The target is a peptidase M48 domain-containing protein from Pseudomonadota. Its site is a mostly helical surface with adjoining loops, where aromatic and aliphatic side chains lie among charged ones.

Target sequence: MNKAIQHLSLCIALSISFNAYAFDLNLNNLNVDKLISIAKKTQDLKPVDEKAEFEIGSGVAANLLGAAPLVKDEKLQAYVNRLGWWLALQTERPDIPWHFGVLDSDGINAFAAPGGYVFITRGLLLHLRSEAELAGVLSHEISHVLKKHHLMAIQKSAQTGIMADVASMAVEGNQNSELAKKAIGAGTELYSRGLDKDDEFEADRMGVVIAARAGYDPYGLPAVLQTLEAMNADDSNLALMFKTHPAPQKRLELLDAAMTGTLERYATQVEGEERFVKVVGDYAKK

Starting minibinder, 64 residues: MKIKNKNKFKIFSKKVKENYHELFDADLDGDEEKVKEVLKKIKKENEDSDDNEEIFEFFEKFLK

Backbone model:
Amino acid sequence: MNKAIQHLSLCIALSISFNAYAFDLNLNNLNVDKLISIAKKTQDLKPVDEKAEFEIGSGVAANLLGAAPLVKDEKLQAYVNRLGWWLALQTERPDIPWHFGVLDSDGINAFAAPGGYVFITRGLLLHLRSEAELAGVLSHEISHVLKKHHLMAIQKSAQTGIMADVASMAVEGNQNSELAKKAIGAGTELYSRGLDKDDEFEADRMGVVIAARAGYDPYGLPAVLQTLEAMNADDSNLALMFKTHPAPQKRLELLDAAMTGTLERYATQVEGEERFVKVVGDYAKK
Amino acid sequence: MKIKNKNKFKIFSKKVKENYHELFDADLDGDEEKVKEVLKKIKKENEDSDDNEEIFEFFEKFLK
């Protein structure tokens, strides 16, 4: 690879990605030895330790924020974070540093990154009608973090490309900022491809349970899926959602089967429409 | 925040869920005096519970 061309491409990606002010990518944050160890495994994927999980996830989150920054509305961001923290408390991993955010994008989607980063786009948020619906979306994404769906996908990709590059750079010398950018870039690309359907169905099942335990109507997530199903499938704002997630009808069928006889009794729990409309409605009037 | 039973979902009482909503409303309204009142109420209600240290720590962190 031409050195000048590689540096120009990296600098362009860096200027976009490094507007994420919360991360220090100049340090040994990625722990090159650990990345090399993962790449040299030949048979079974092994769990990445918690520190590496956080470092990968914060880098992926930084790339997402470089492409679509947070909505500049402190009350809206606080609202989503308070709800997200309450949902995460209902889980087996309440003590990781959960961060929730609303992305300044009209696209209709939500994202999770390893280590506890969860985002919802403005486009999806504005189609929701209640706090229980928002709780359902966030709980679905929280479930991906709990089950490490994205982390496992990143590890598999790292075995074929990024880990080879990382190992080569470690042999030639320590350039941690360049290694970090490559690992983060590859993790971000995996978000565009989507996850296995079974991972999505698992996140749906776990998400409705989390919402119910938190005291919300667990039918919030099914209601969101019905909204998505009713929308025009050719809408360009939905393109990434349908590319990266199974069809809403299939998810609804599986959720109905899983929830019938088990979660129906919780349908009278909190919907939270009044608080949701006050916060999100006030934002939307701008 | 430390959780004693990391491998289990938390099961919170109806009262704790009500405290959550009350604190959430007070915080979003910017009502600092109500926030303090609710936190004192949570501390008082948790004096006799084994799980209350973790619950109180969550609510204190909630506002940071």

All structures and binding outcomes here are predictions from modeling, not measurements.

## Design 1: p.Phe24Gln

Problem: Binder Phe24, in helix 1, rests against target Tyr79, Arg82, Leu83 and Arg275. If we introduce p.Phe24Gln, should we expect improvement?

Solution: No, expect a decline. Gln24 keeps only Arg275, and the binder shifts. A smaller, polar side chain probably fills this pocket poorly.

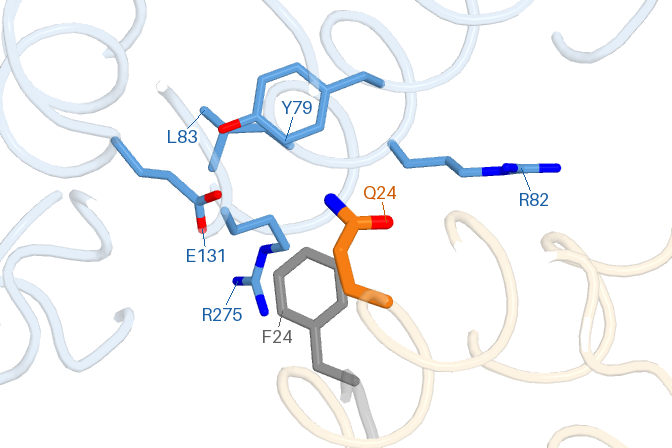
p.Phe24Gln, old side chain gray and new orange, with target Tyr79, Arg82, Leu83 and Arg275 in blue. Only one of the repeated predictions is pictured each time, with dashes for its possible hydrogen bonds; only those that persist from model to model count as bonds in the text.

## Design 2: p.Phe9Tyr

Problem: Binder loop residue Phe9 touches target Gln90, Thr91, Glu92 and Arg213. Is p.Phe9Tyr predicted to improve on the parent sequence?

Solution: Yes, an improvement, and it is carried forward. Tyr9 touches only Arg213, but binder Val16 gains target Trp86 as binder Phe12 loses it, and binder Tyr20 settles against target Tyr216. The benefit may be indirect.

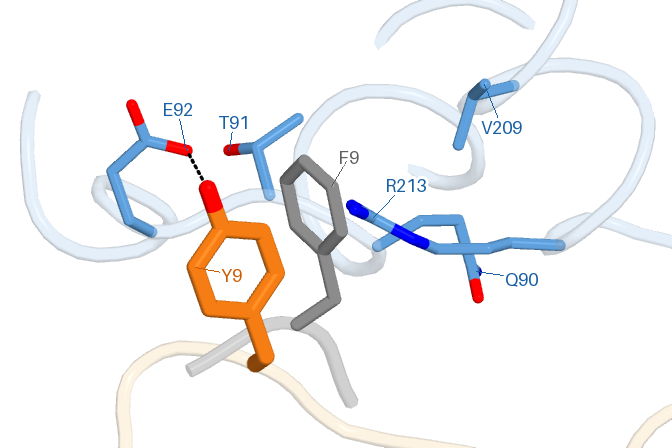
p.Phe9Tyr with target Gln90, Thr91, Glu92 and Arg213.

## Design 3: p.Phe62Gln

Problem: Binder Phe62, in helix 3, lies against target Arg82 and hydrogen-bonds to it through the backbone. Good or bad for predicted binding: p.Phe62Gln?

Solution: Bad. Gln62 keeps the backbone bond but leans on target Trp85 instead, and binder Tyr20 loses target Tyr216. A ring against Arg82 may steady the wider interface.

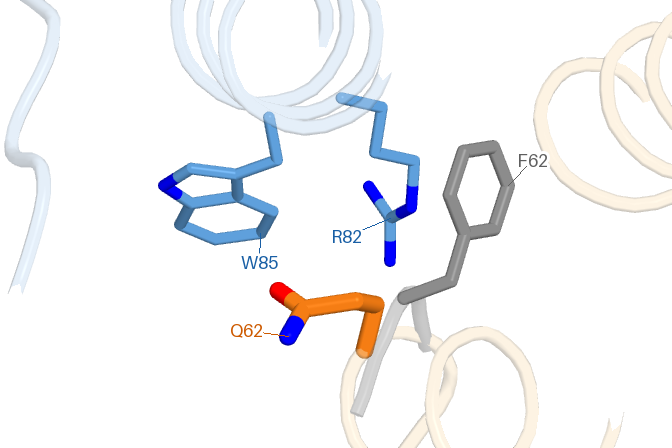
p.Phe62Gln with target Arg82 and Trp85.

## Design 4: p.Tyr20His

Problem: Binder Tyr20, in helix 1, contacts target Trp86 and Tyr216, hydrogen-bonding to the latter. Should we expect p.Tyr20His to improve the binder?

Solution: No, expect a large decline. His20 retains only Trp86, and the binder moves. The shorter side chain probably cannot reach Tyr216.

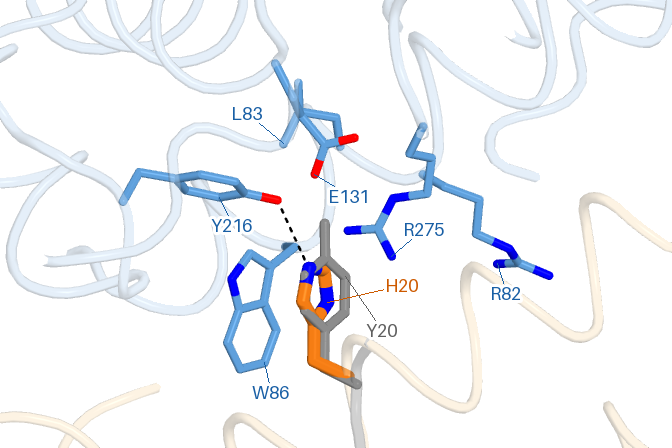
p.Tyr20His with target Leu83, Trp86, Glu131 and Tyr216.

## Design 5: p.Phe24Trp

Problem: Binder Phe24 sits among target Tyr79, Arg82, Leu83 and Arg275. Is p.Phe24Trp predicted to outperform the parent sequence?

Solution: Yes, an improvement, and Trp24 joins Tyr9 in the parent sequence. It keeps those neighbors and adds target Glu131. The larger ring likely fills the pocket more fully, consistent with glutamine's decline.

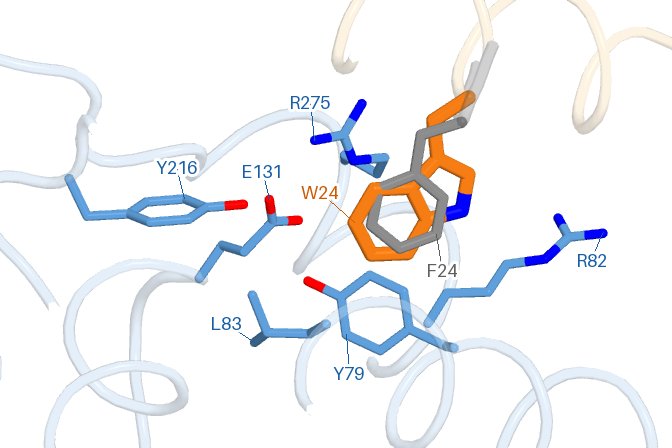
p.Phe24Trp with target Tyr79, Arg82, Leu83, Glu131 and Arg275.

## Design 6: p.His21Phe

Problem: Binder His21, in helix 1, touches target Tyr216 and Val270, and both its side chain and backbone hydrogen-bond to target Arg275. Good or bad for predicted binding: p.His21Phe?

Solution: Bad. Phe21 adds target Gly215 but forfeits the side-chain hydrogen bond, while binder Lys17 loses target Ala214. Extra nonpolar contact apparently cannot replace that bond.

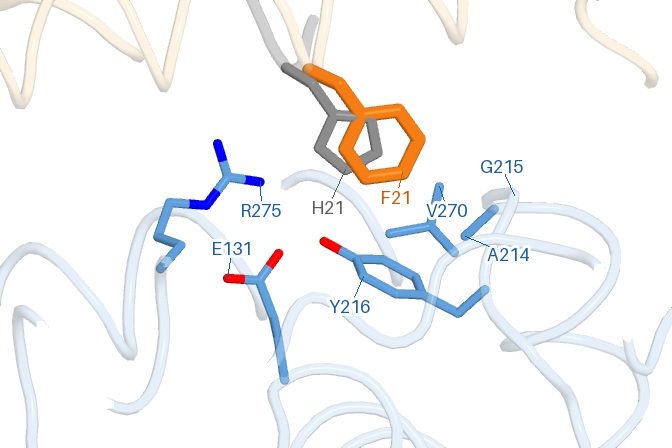
p.His21Phe with target Gly215, Tyr216, Val270 and Arg275.

## Design 7: p.Tyr9Met

Problem: Binder Tyr9 now meets target Thr91 and Arg213. If we introduce p.Tyr9Met, should we expect improvement?

Solution: No, expect a decline. Met9 keeps both and adds target Gln90, so the contacts do not explain the result. A flat ring may suit this spot better than a flexible chain.

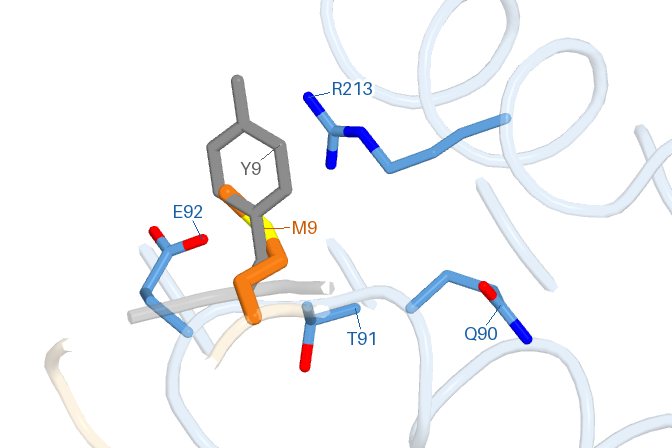
p.Tyr9Met with target Gln90, Thr91 and Arg213.

## Design 8: p.Lys64Met

Problem: Lys64, at the binder's C-terminus, only grazes target Lys3. Is p.Lys64Met predicted to improve on the parent sequence?

Solution: No, a step backward. Met64 finds no lasting target partner, the binder shifts, and its Tyr20 no longer rests against target Tyr216. The local contacts offer no clear cause.

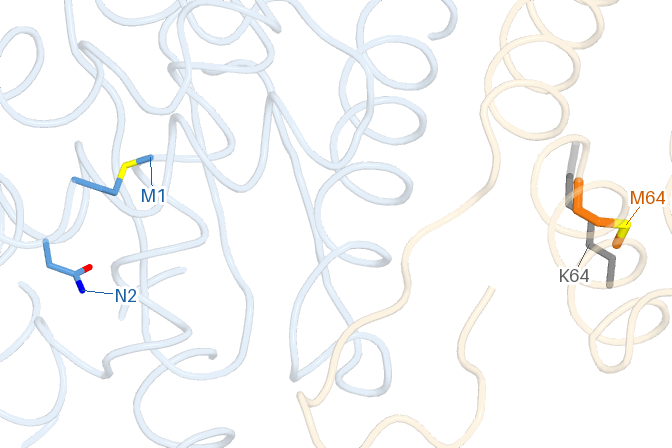
p.Lys64Met with target Met1 and Asn2.

## Design 9: p.Phe58Tyr

Problem: Binder Phe58, in helix 3, nestles against target Trp85, Trp86 and Leu89. Good or bad for predicted binding: p.Phe58Tyr?

Solution: Very bad. Tyr58 loses Trp85, and binder Tyr20 loses both its packing and its hydrogen bond with target Tyr216. This hydrophobic patch probably accommodates the added hydroxyl poorly.

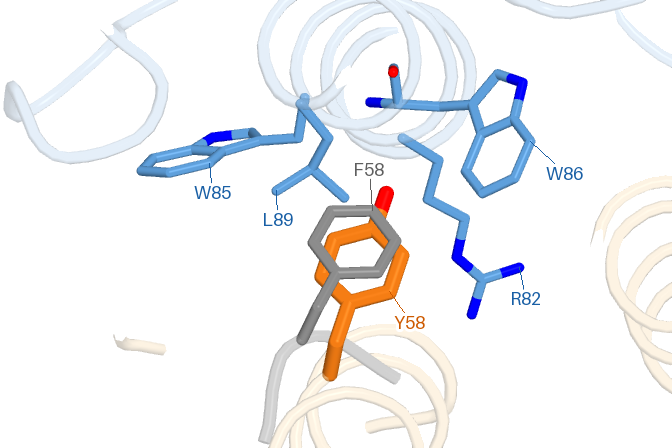
p.Phe58Tyr with target Trp85, Trp86 and Leu89.

## Design 10: p.Phe58Glu

Problem: Binder Phe58 still covers target Trp85, Trp86 and Leu89. Should we expect p.Phe58Glu to improve the binder?

Solution: No, expect a steep decline. The binder repositions, with Glu58 forming a salt bridge to target Arg265 and a hydrogen bond to target Tyr266. Binder Tyr20 and Phe62 lose their hydrogen bonds to the target. Burying a charge in the original patch is likely too costly.

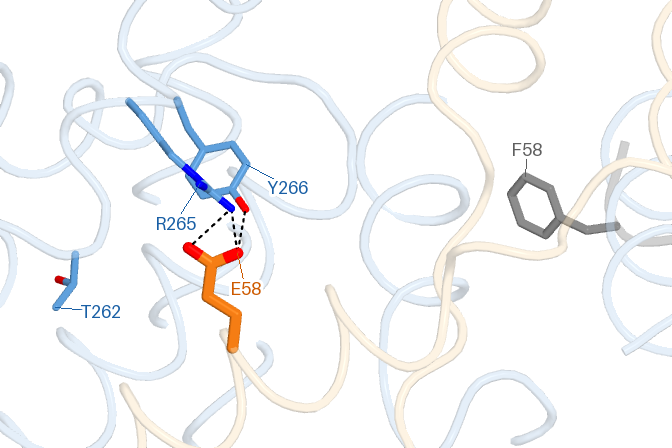
p.Phe58Glu with target Arg265 and Tyr266, the old binder overlaid on the new pose.

## Design 11: p.Phe62Val

Problem: Binder Phe62 holds target Arg82 through packing and a backbone hydrogen bond. Is p.Phe62Val predicted to outperform the parent sequence?

Solution: No, a large step backward. Val62 still touches Arg82, but the bond disappears, the binder shifts, and its Tyr20 loses target Tyr216. As with glutamine, losing the broad ring may unseat the binder.

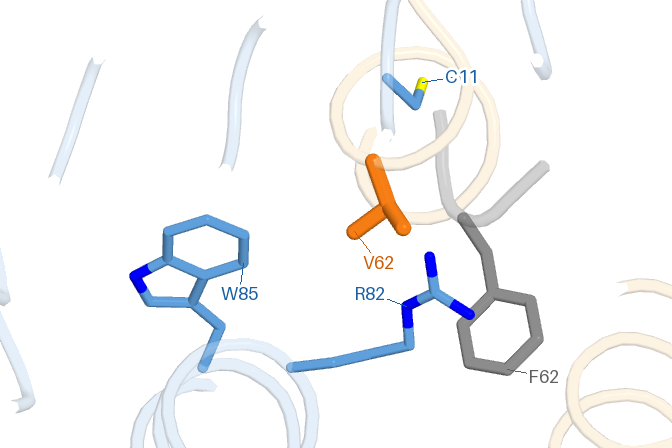
p.Phe62Val with target Arg82 and Trp85.

## Design 12: p.Leu63Glu

Problem: Binder Leu63, in helix 3, just brushes target Arg82. Good or bad for predicted binding: p.Leu63Glu?

Solution: Very bad. Glu63 makes no persistent target contact, binder Phe62 loses its bond to Arg82, and binder Tyr20 loses its packing against target Tyr216. Leucine may support the binder's own fold, though these contacts cannot establish that.

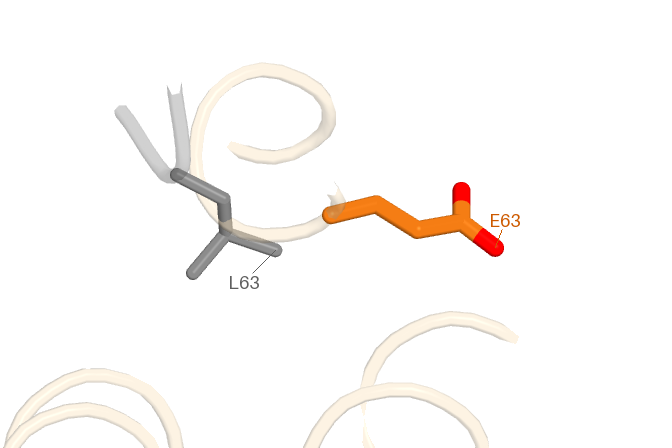
p.Leu63Glu, with the old binder overlaid on the new pose and no target residue near enough to draw.

## Design 13: p.Tyr9Phe

Problem: Binder Tyr9 lies against target Thr91 and Arg213. If we restore the original residue with p.Tyr9Phe, should we expect improvement?

Solution: No, expect no meaningful difference, so Tyr9 stays. Phe9 touches only Arg213. Despite tyrosine's earlier advantage, its hydroxyl seems to matter little in a parent sequence carrying Trp24.

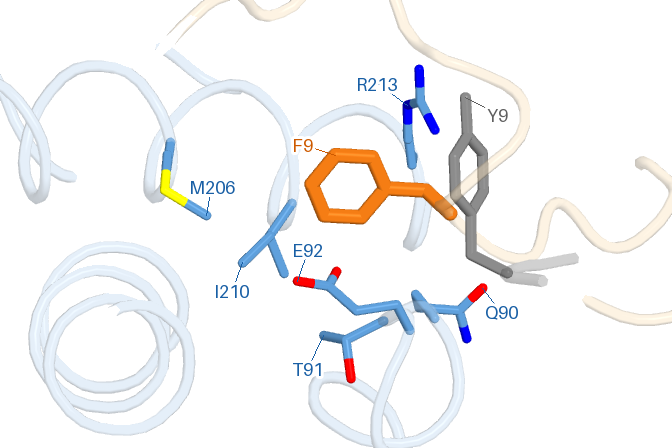
p.Tyr9Phe with target Thr91 and Arg213, the old binder overlaid on the new pose.

## Design 14: p.Ile3Phe

Problem: Binder loop residue Ile3 has no consistent target partner. Is p.Ile3Phe predicted to improve on the parent sequence?

Solution: Yes, an improvement, and the change is kept. Phe3 reaches target Leu89 and Pro94, probably extending the hydrophobic interface with its larger side chain.

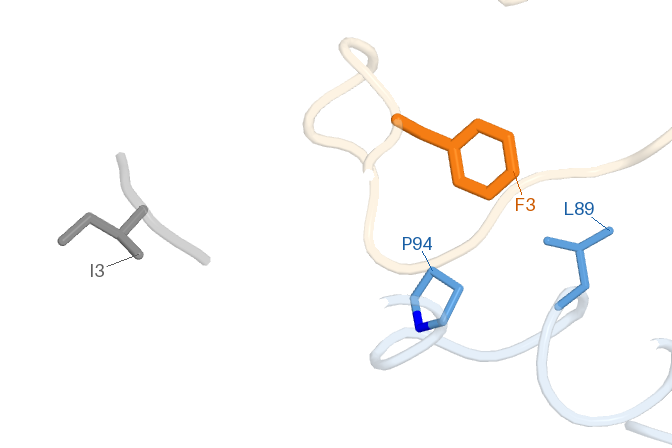
p.Ile3Phe with target Leu89 and Pro94, the old binder overlaid on the new pose.

## Design 15: p.Tyr20Val

Problem: Binder Tyr20 spans target Trp86 and Tyr216, hydrogen-bonding to Tyr216. Good or bad for predicted binding: p.Tyr20Val?

Solution: Very bad. The binder cannot be placed reliably, so its new contacts are unknown. Like histidine, valine presumably lacks the reach this position needs.

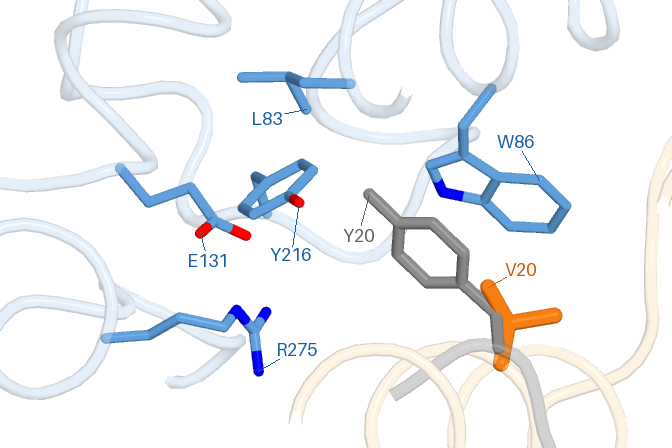
p.Tyr20Val with target Leu83, Trp86 and Tyr216.

## What the predictions favor

The best design carries p.Ile3Phe/p.Phe9Tyr/p.Phe24Trp and is predicted to bind far better than the start, with a confidently modeled interface.

Final sequence: MKFKNKNKYKIFSKKVKENYHELWDADLDGDEEKVKEVLKKIKKENEDSDDNEEIFEFFEKFLK

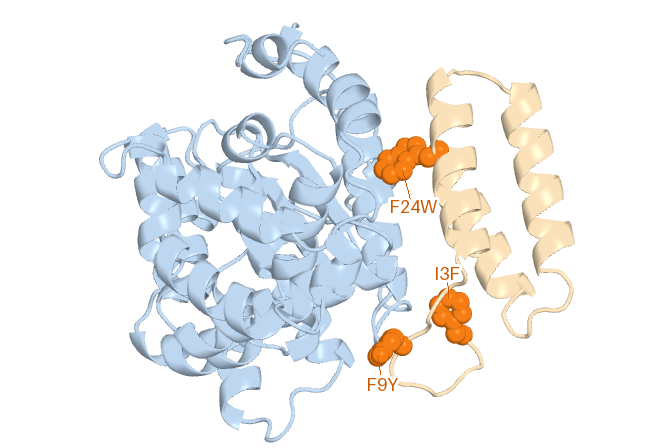
The final complex, target pale blue and binder pale orange, with changed side chains as orange spheres.

The predictions favor an aromatic core on the binder: tryptophan at 24 beside target Tyr79 and Leu83, phenylalanine at 58 on target Trp85, Trp86 and Leu89, and phenylalanine at 62 against target Arg82. In the binder's loop, they favor phenylalanine at 3 and an aromatic ring at 9.

Where hydrogen bonds are available, they favor polar rings: binder Tyr20 for target Tyr216, and binder His21 for target Arg275. Binder Asp25, Asp27 and Asp29 form modeled salt bridges with target Arg275, Arg82 and Lys278, respectively, though no design tests them.

They disfavor shrinking the core rings, adding a hydroxyl or charge at binder position 58, and trading His21's hydrogen bond for nonpolar contact. They also caution against assuming that binder residues with little target contact, such as Leu63 and Lys64, are free to change.